Student: How does a binder cover greasy side chains while satisfying the charged and polar groups among them? That is the problem posed by a mostly helical site on the HMA domain-containing protein from Thiohalomonas denitrificans.

The target sequence is MVESVSRGFRLREVNDSAIGVAQSLPGVLAARNAGAGKLKVTYDIAETDYRTLQEALRRHGYPGPTGRLQRLRDSWYQFQDENRRANLEHKPACCSKPPPGASRRK

The starting minibinder, 84 residues long, is EEFEFSGRRVVEVELEFPGDKKVRAYVQAYEDGHSHALFQLENGEAYIVGDEYAPEPFKIPDVPVRYVDIDELLDIIEAFIAAQ

Predicted starting complex, target first:
């Protein structure tokens, strides 16, 4: 089963070309124009993440805005994606403790 | 420290905007992949973004707190900055 999220990518221009580019990126399941300069992208968190997709869009000619509030949005989405991906990979949190019986040698 | 979340379980961040406007954020990640952030504006209002299924949501006994999405939060912060 696929673990997916949907997030709005703010672009200077959202047109059919931008949608087509997003739909072609690895891990993207759907992309649509959500209005108000927002490209709504649904993606597989195991295959990609917010910053990877944002960079790919930028490379294809679709950079997003800059500014303090945009950096906050970017950081929040990426933080959420990293936490979800880490959970899928079963990475322990820094304070995780294994069951006591796991340390037995032979 | 500025606007970057490092992936740490709990991070306290202070965000400063023009006009001496400040917003404080407390960011929490859980082992099940969920995360919350509590944003507190200098005017006393507080907002939570993040997953509703987190085991221990933030509690501030004397301050009303609303769950909002990140876009709504940013609109709120933008209005807060623009006020006076």
């Amino acid at each position: 089963m696929v673990e997916s999220v949907s997030r709005g990518f703010r672009l200077r221009e959202v047109n059919d070309s931008a949608i087509g580019v997003a739909q072609s990126l690895p891990g993207v399941l759907a992309a649509r124009n959500a209005g108000a300069g927002k490209l709504k992208v649904t993606y597989d968190i195991a295959e990609t993440d917010y910053r990877t997709l944002q960079e790919a869009l930028r490379r294809h000619g679709y950079p997003g805005p800059t500014g303090r509030l945009q950096r906050l949005r970017d950081s929040w989405y990426q933080f959420q994606d990293e936490n979800r991906r880490a959970n899928l990979e079963h990475k322990p949190a820094c304070c995780s403790k294994p069951p006591p019986g796991a340390s037995r040698r032979k | 420290e500025e606007f970057e979340f490092s992936g740490r379980r709990v991070v306290e961040v202070e965000l400063e905007f023009p006009g001496d406007k400040k917003v404080r954020a407390y960011v929490q990640a859980y082992e099940d992949g969920h995360s919350h952030a509590l944003f507190q504006l200098e005017n006393g209002e507080a907002y939570i973004v993040g997953d509703e299924y987190a085991p221990e949501p933030f509690k501030i006994p004397d301050v009303p707190v609303r769950y909002v999405d990140i876009d709504e939060l940013l609109d709120i912060i933008e209005a807060f900055i623009a006020a006076q």

Tutor: The structures and outcomes here are all computed, and none has been tested experimentally. Each variant puts substitutions into the incumbent, the best binder so far, and is compared with it.

Student: Take K22R. Lys22, in the binder's second strand, has no lasting contact with the target.

Tutor: The calculation has no real preference. The pose moves, but arginine finds no partner either, so the starting design remains the incumbent.

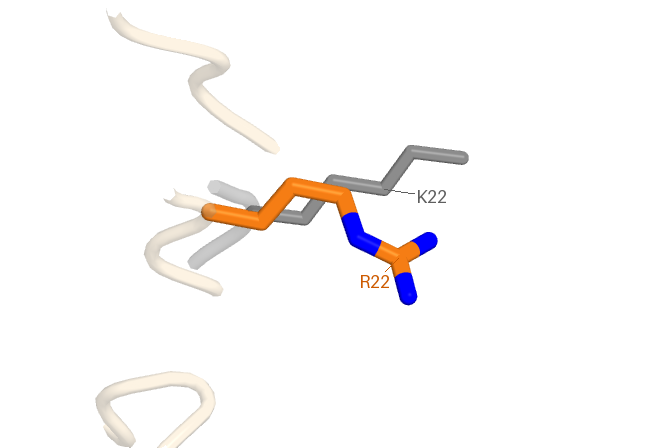
K22R, with the old side chain gray and the new one orange; target residues, blue in these close-ups, are too distant to appear here. Only one of the repeated predictions is pictured each time, with dashes for its possible hydrogen bonds; the text goes by what most predictions agree on, which may be fewer bonds.

Student: What about F3Q+F17V+I70W? Binder Phe3 lies against the target's Arg71, Phe17 against Arg68 and Leu69, and Ile70 against Arg73, Trp76 and Tyr77.

Tutor: It is strongly disfavored by the calculation, and no reliable pose emerges. Removing two aromatic rings while adding a bulky one may spoil the fit, but the blame cannot be divided.

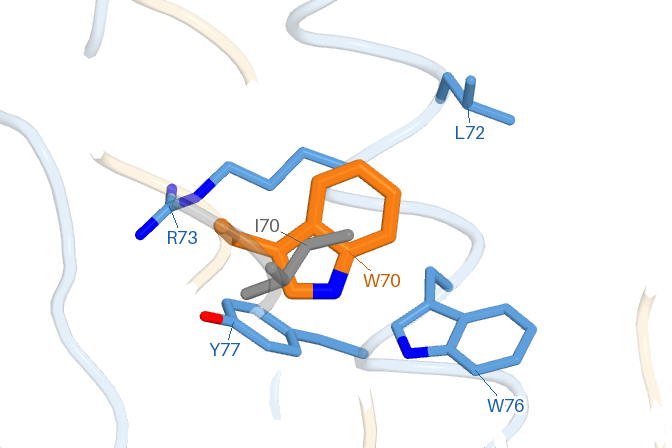
I70W with target Leu72, Arg73, Trp76 and Tyr77.

Student: And G33D+D51P? Binder Gly33 grazes the target's Asn83, Arg84 and Asn87, while Asp51 forms a salt bridge with Arg84.

Tutor: The modelled interaction gets much weaker. Proline cannot keep that bridge, and Asp33 only brushes Arg84 and Asn87. In the shifted pose, binder Asp75 replaces Asp71 as partner to target Arg10, and binder Val27 leaves target Phe79. Losing the charge pair and losing glycine's flexibility are both plausible costs.

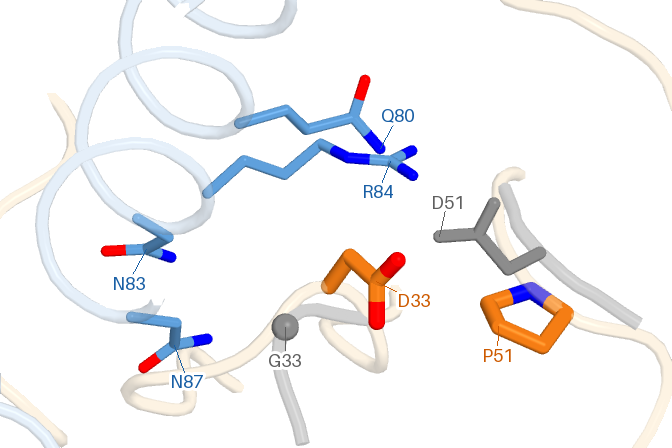
G33D+D51P with target Gln80, Asn83, Arg84 and Asn87.

Student: In F3Y+L15T, the binder changes Phe3, which touches target Arg71, and Leu15, which touches target Leu72.

Tutor: That is predicted to weaken binding. The pose shifts, and neither new residue holds a contact. Both are more polar, which may suit this greasy stretch poorly, though their effects are not separated.

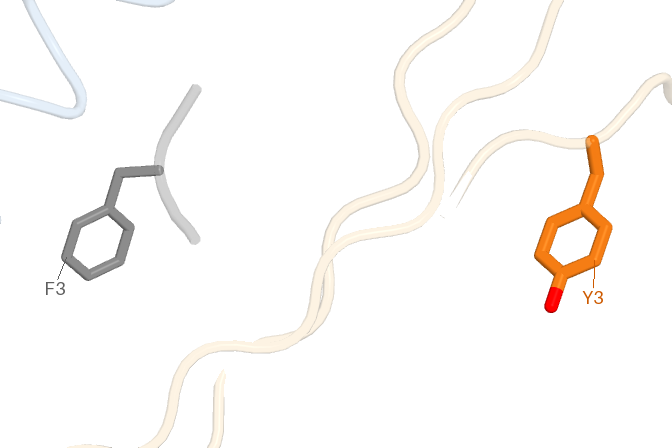
F3Y, with the old binder laid onto the new pose and no target residue near enough to draw.

Student: E31F replaces a binder loop glutamate that skims the target's Asn87, Cys95 and Ser96. What happens?

Tutor: Predicted binding is essentially unchanged, and the incumbent stays. The pose moves and the ring merely grazes Asn87. A hydrophobic group presumably gains little without a surface to bury against.

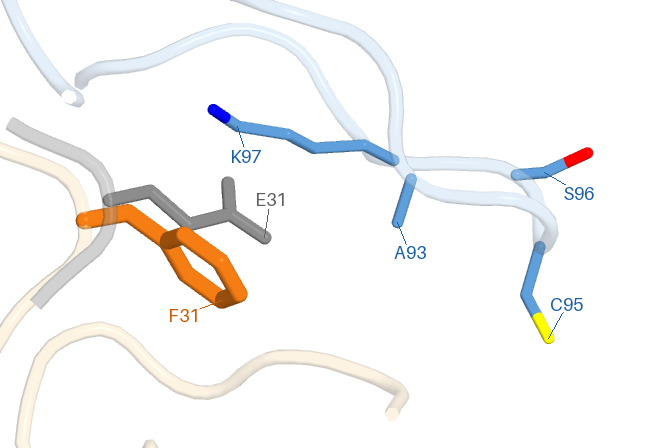
E31F with target Ala93, Cys95, Ser96 and Lys97.

Student: How about A29F, where the binder's second strand rests on target Phe79?

Tutor: The modelled interaction gets weaker. The ring reaches both Phe79 and Asn83, but the pose shifts and binder Phe39 loses target Leu72. Extra bulk here probably disturbs packing elsewhere.

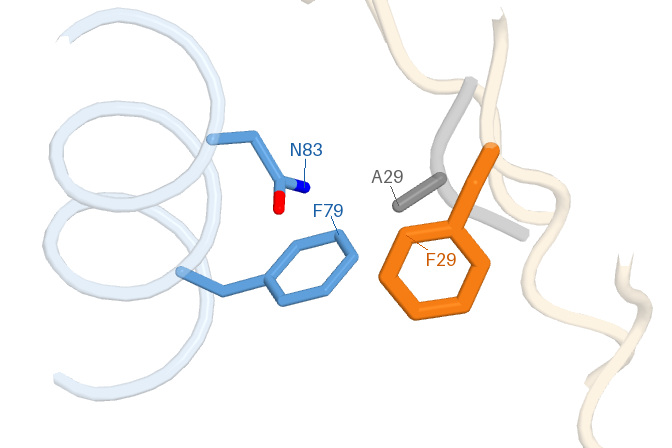
A29F with target Phe79 and Asn83.

Student: Consider R9E+L15A+G19N. Of these binder residues, only Leu15 has a steady contact, with target Leu72.

Tutor: The calculation rates it about level, so it is not kept. Ala15 just brushes target Arg68, and the other two touch nothing consistently. In the altered pose, binder Glu1 hydrogen-bonds to Arg68 through backbone and Glu2 meets target Arg71, perhaps compensating. Leu15 is thus dispensable in at least one setting.

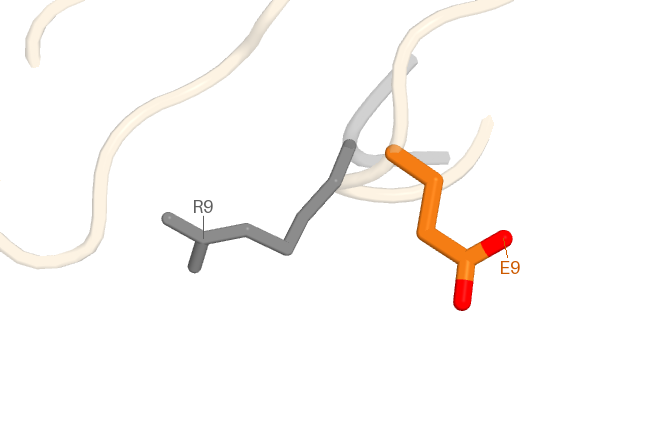
R9E, with the old binder laid onto the new pose and no target residue within drawing range.

Student: What of H36A+P57R? Binder His36 lightly touches target Trp76, and Pro57 has no regular partner.

Tutor: This variant is favored by the calculation and becomes the incumbent. Ala36 still only grazes Trp76, and Arg57 stays clear. Binder Gly33 and His34 gain backbone hydrogen bonds to target Asn83, while Asp32 loses its bond to Asn87 and Ile70 leaves Arg73. The benefit looks indirect, perhaps from a resettled third strand, and neither substitution can claim it alone.

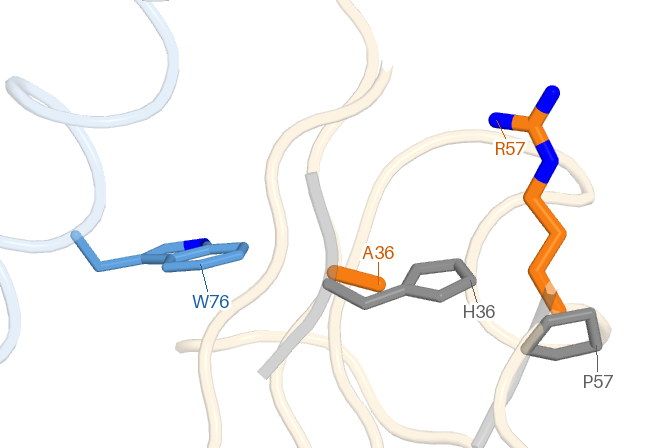
H36A+P57R with target Trp76.

Student: F39Y+I70L alters binder Phe39, which sits on target Leu72, and Ile70, now on Trp76 and Tyr77.

Tutor: It is predicted to weaken binding sharply. The pose shifts, yet both keep their partners, and Leu70 adds target Arg73. The contacts do not explain the drop, though a buried hydroxyl or different branching could be costly.

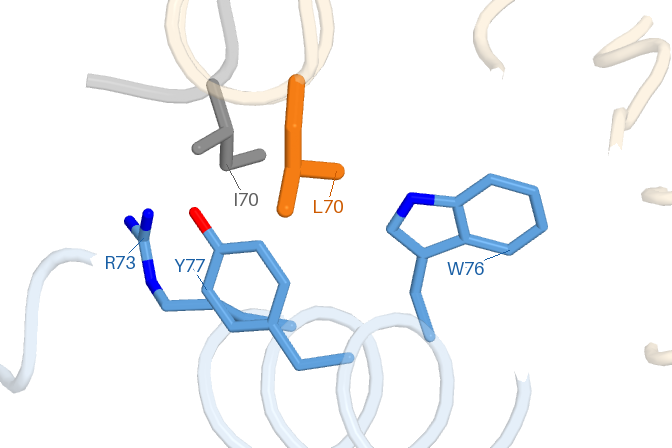
I70L with target Arg73, Trp76 and Tyr77.

Student: And F3Y+D32N+E78M? In this incumbent, binder Phe3 has no stable contact, Asp32 skims target Asn87, and Glu78 leans on target Leu69.

Tutor: The calculation disfavors it. Tyr3 finds no partner, Met78 keeps Leu69, and Asn32 makes a backbone hydrogen bond to Asn87. However, the pose moves and binder Gly33 and His34 lose their bonds to target Asn83, possibly a poor trade.

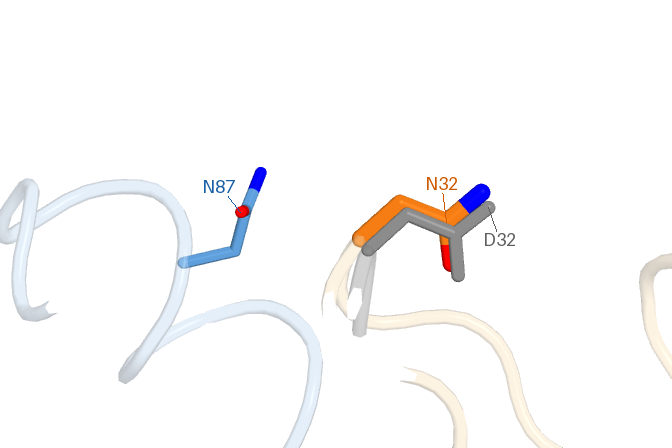
D32N with target Asn87, the old binder laid onto the new pose.

Student: Y53H changes a binder loop residue with no persistent target contact. Does it matter?

Tutor: The modelled interaction gets stronger, making this the incumbent. His53 has no steady contact either. Binder Asp32 regains its backbone bond to target Asn87, while Gly33 loses its bond to Asn83. That exchange offers no clear explanation.

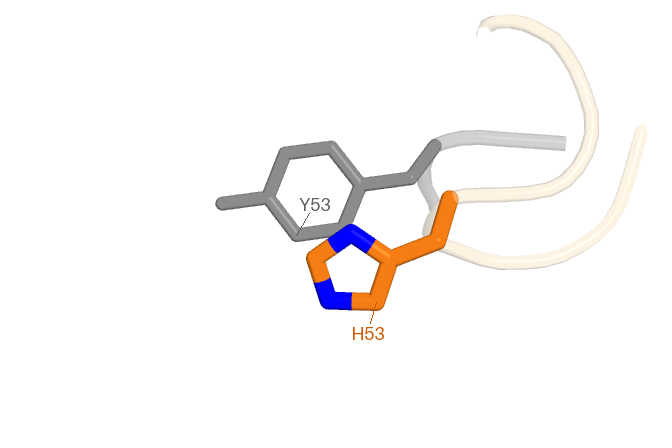
Y53H, with no target residue close enough to show.

Student: Then S35T+G50A+H53G. Binder Ser35 nestles against target Trp76 and Phe79 and hydrogen-bonds to Asn83. Gly50 grazes Trp76 and Gln80, and His53 has no partner.

Tutor: Predicted binding falls steeply. In a shifted pose, Thr35 keeps serine's contacts and adds target Gln80, Ala50 brushes only Trp76, and Gly53 stays clear. The added methyl groups may crowd the target helix, although losing His53 could also contribute.

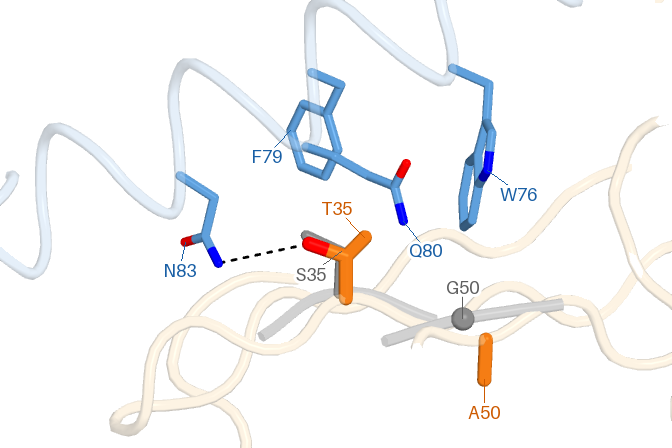
S35T+G50A with target Trp76, Phe79, Gln80 and Asn83.

Student: What does F3G+L15R do? Binder Phe3 still lacks a steady partner, and Leu15 meets target Leu72.

Tutor: The calculation disfavors it heavily. Neither replacement holds a contact, though binder Ile70 regains target Arg73. Since alanine at 15 is tolerated in another variant, lost leucine packing may not be the whole reason. A positive charge near the target's Arg68 and Arg71, or a floppier binder terminus, might matter.

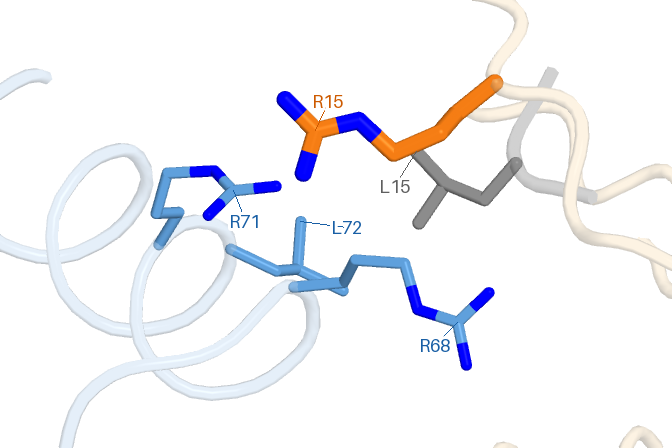
L15R with target Arg68, Arg71 and Leu72.

Student: A37V changes an alanine in the binder's third strand that touches target Trp76.

Tutor: The modelled interaction becomes far weaker. Valine still touches Trp76, but the pose shifts, and binder Ser35 loses both that ring and its hydrogen bond to Asn83. The branched side chain probably props the strand away from the helix.

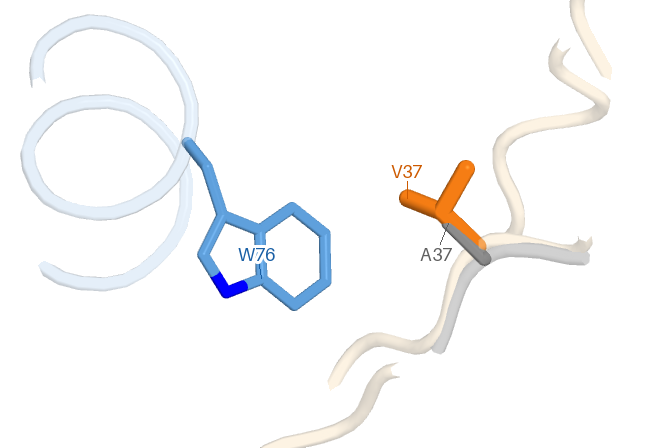
A37V with target Trp76, the old binder laid onto the new pose.

Student: How does G33S+G50S fare? Binder Gly33 skims target Gln80, Asn83, Arg84 and Asn87, and Gly50 skims Trp76 and Gln80.

Tutor: It is predicted to weaken binding greatly. Ser33 touches and hydrogen-bonds to Asn87, but binder Asp32 loses its bond there, and Ser50 adds nothing. One or both positions may need glycine's size or backbone freedom, which would fit the earlier variants containing G33D and G50A.

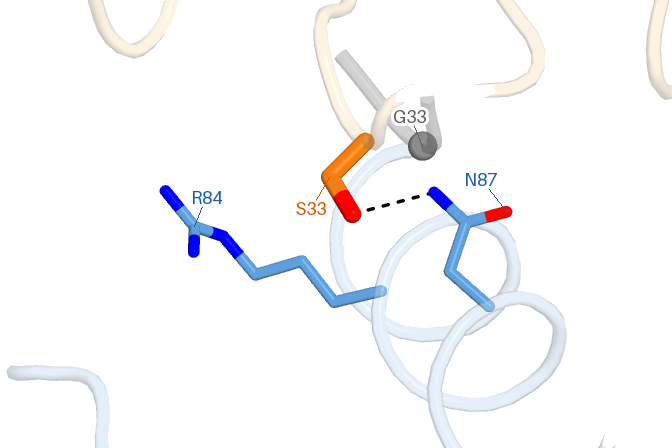
G33S with target Arg84 and Asn87, the old binder laid onto the new pose.

Student: What about E16D+D71P? Binder Glu16 has a backbone hydrogen bond to target Arg68, and Asp71 forms salt bridges with Arg10, Lys38 and Arg73.

Tutor: This is strongly disfavored by the calculation, with no trustworthy pose. Proline removes the charge facing that basic cluster and may distort the binder's helix. It is the likelier cause, but E16D is not cleared.

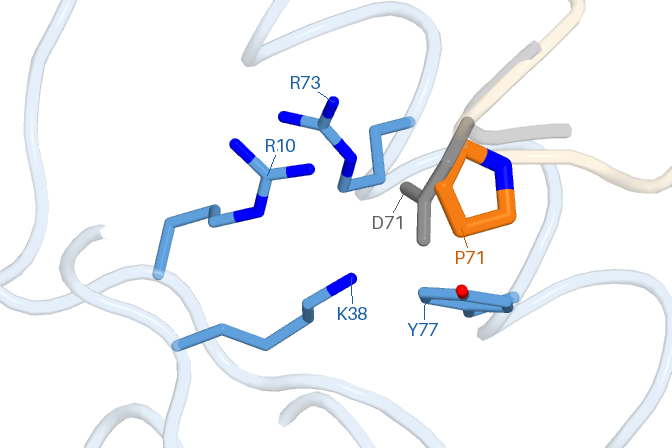
D71P with target Arg10, Lys38, Arg73 and Tyr77, the variant laid onto the earlier design's pose.

Student: Take E1D+A37G+L74I. Binder Glu1 has no regular partner, Ala37 touches target Trp76, and Leu74 lies against Leu72 and Arg73.

Tutor: The combination is predicted to strengthen binding and becomes the incumbent. Asp1 forms a salt bridge with target Arg71, Gly37 only grazes Trp76, and Ile74 adds Leu69 to leucine's contacts. Binder Glu2 also pairs with Arg68, Ile70 meets Arg73, and Ile81 reaches Leu69. Charge pairing, room for the tryptophan and fuller packing may all help, but none is isolated.

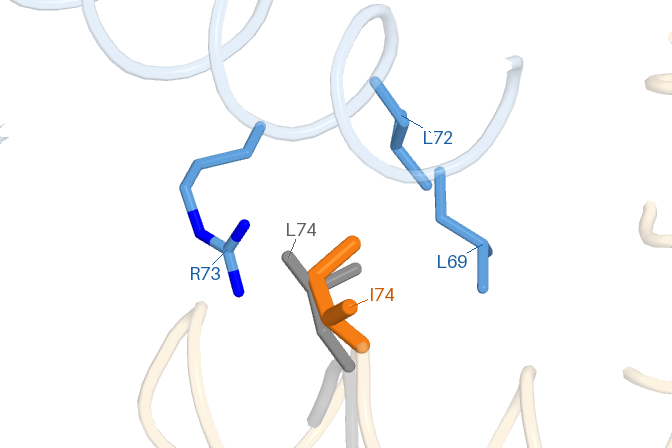
L74I with target Leu69, Leu72 and Arg73.

Student: And S35T alone? Binder Ser35 now contacts target Trp76, Phe79 and Gln80 and hydrogen-bonds to Asn83.

Tutor: The modelled interaction gets much weaker. Threonine leaves Trp76 and touches Asn83, with its hydrogen bond moving to Gln80. Binder Phe5 gains Trp76, while Ile81 loses target Leu69. This substitution suffices to do harm here, probably because its methyl group does not fit comfortably.

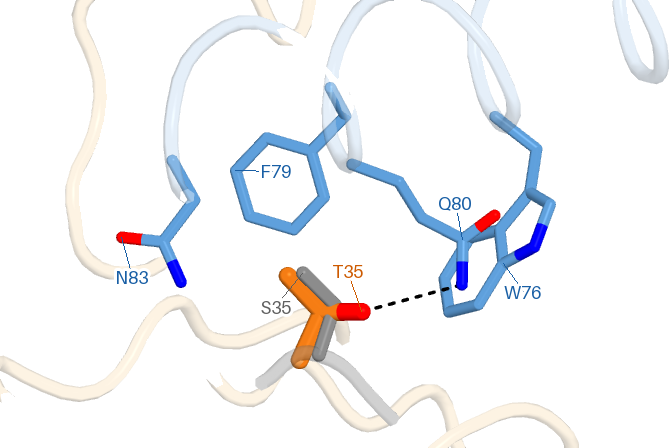
S35T with target Trp76, Phe79, Gln80 and Asn83.

Student: Which design comes out best overall?

Tutor: The one carrying E1D+H36A+A37G+Y53H+P57R+L74I. The calculation favors it over the start by a wide margin and is confident of its interface.

Its sequence is DEFEFSGRRVVEVELEFPGDKKVRAYVQAYEDGHSAGLFQLENGEAYIVGDEHAPERFKIPDVPVRYVDIDELIDIIEAFIAAQ

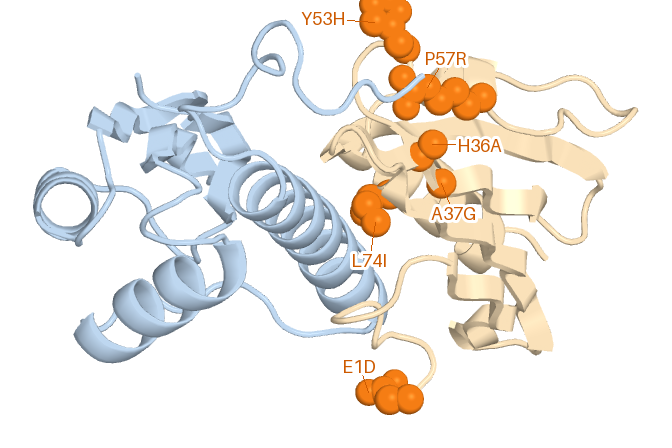
The final complex, with the target pale blue, the binder pale orange and side chains that differ from the start as orange spheres.

Student: So what does this target want from a binder?

Tutor: The predictions favor a hydrophobic cover over the target's Leu69, Leu72, Trp76 and Phe79. The binder supplies it with aromatic Phe3, Phe5, Phe17 and Phe39 and aliphatic Leu15, Val27, Val49, Ile70, Ile74, Ile77 and Ile81, though not all are varied and none is changed alone.

Around that cover, they favor acids facing the target's basic residues: binder Asp71 with Arg10, Lys38 and Arg73, Asp51 with Arg84, Asp1 with Arg71, and Glu2 with Arg68. Binder residues 30 and 32 to 35 provide hydrogen bonds to target Asn83 and Asn87, mostly through backbone.

The clearest preference is for small side chains where the binder's sheet meets the target helix: alanine at 29, serine at 35, and glycine or alanine at 37. Enlarging any of these alone weakens predicted binding. Evidence from combined substitutions also argues for keeping glycine at 33 and 50, and for avoiding proline in place of the bridging aspartates, or polar and positive groups in the hydrophobic cover.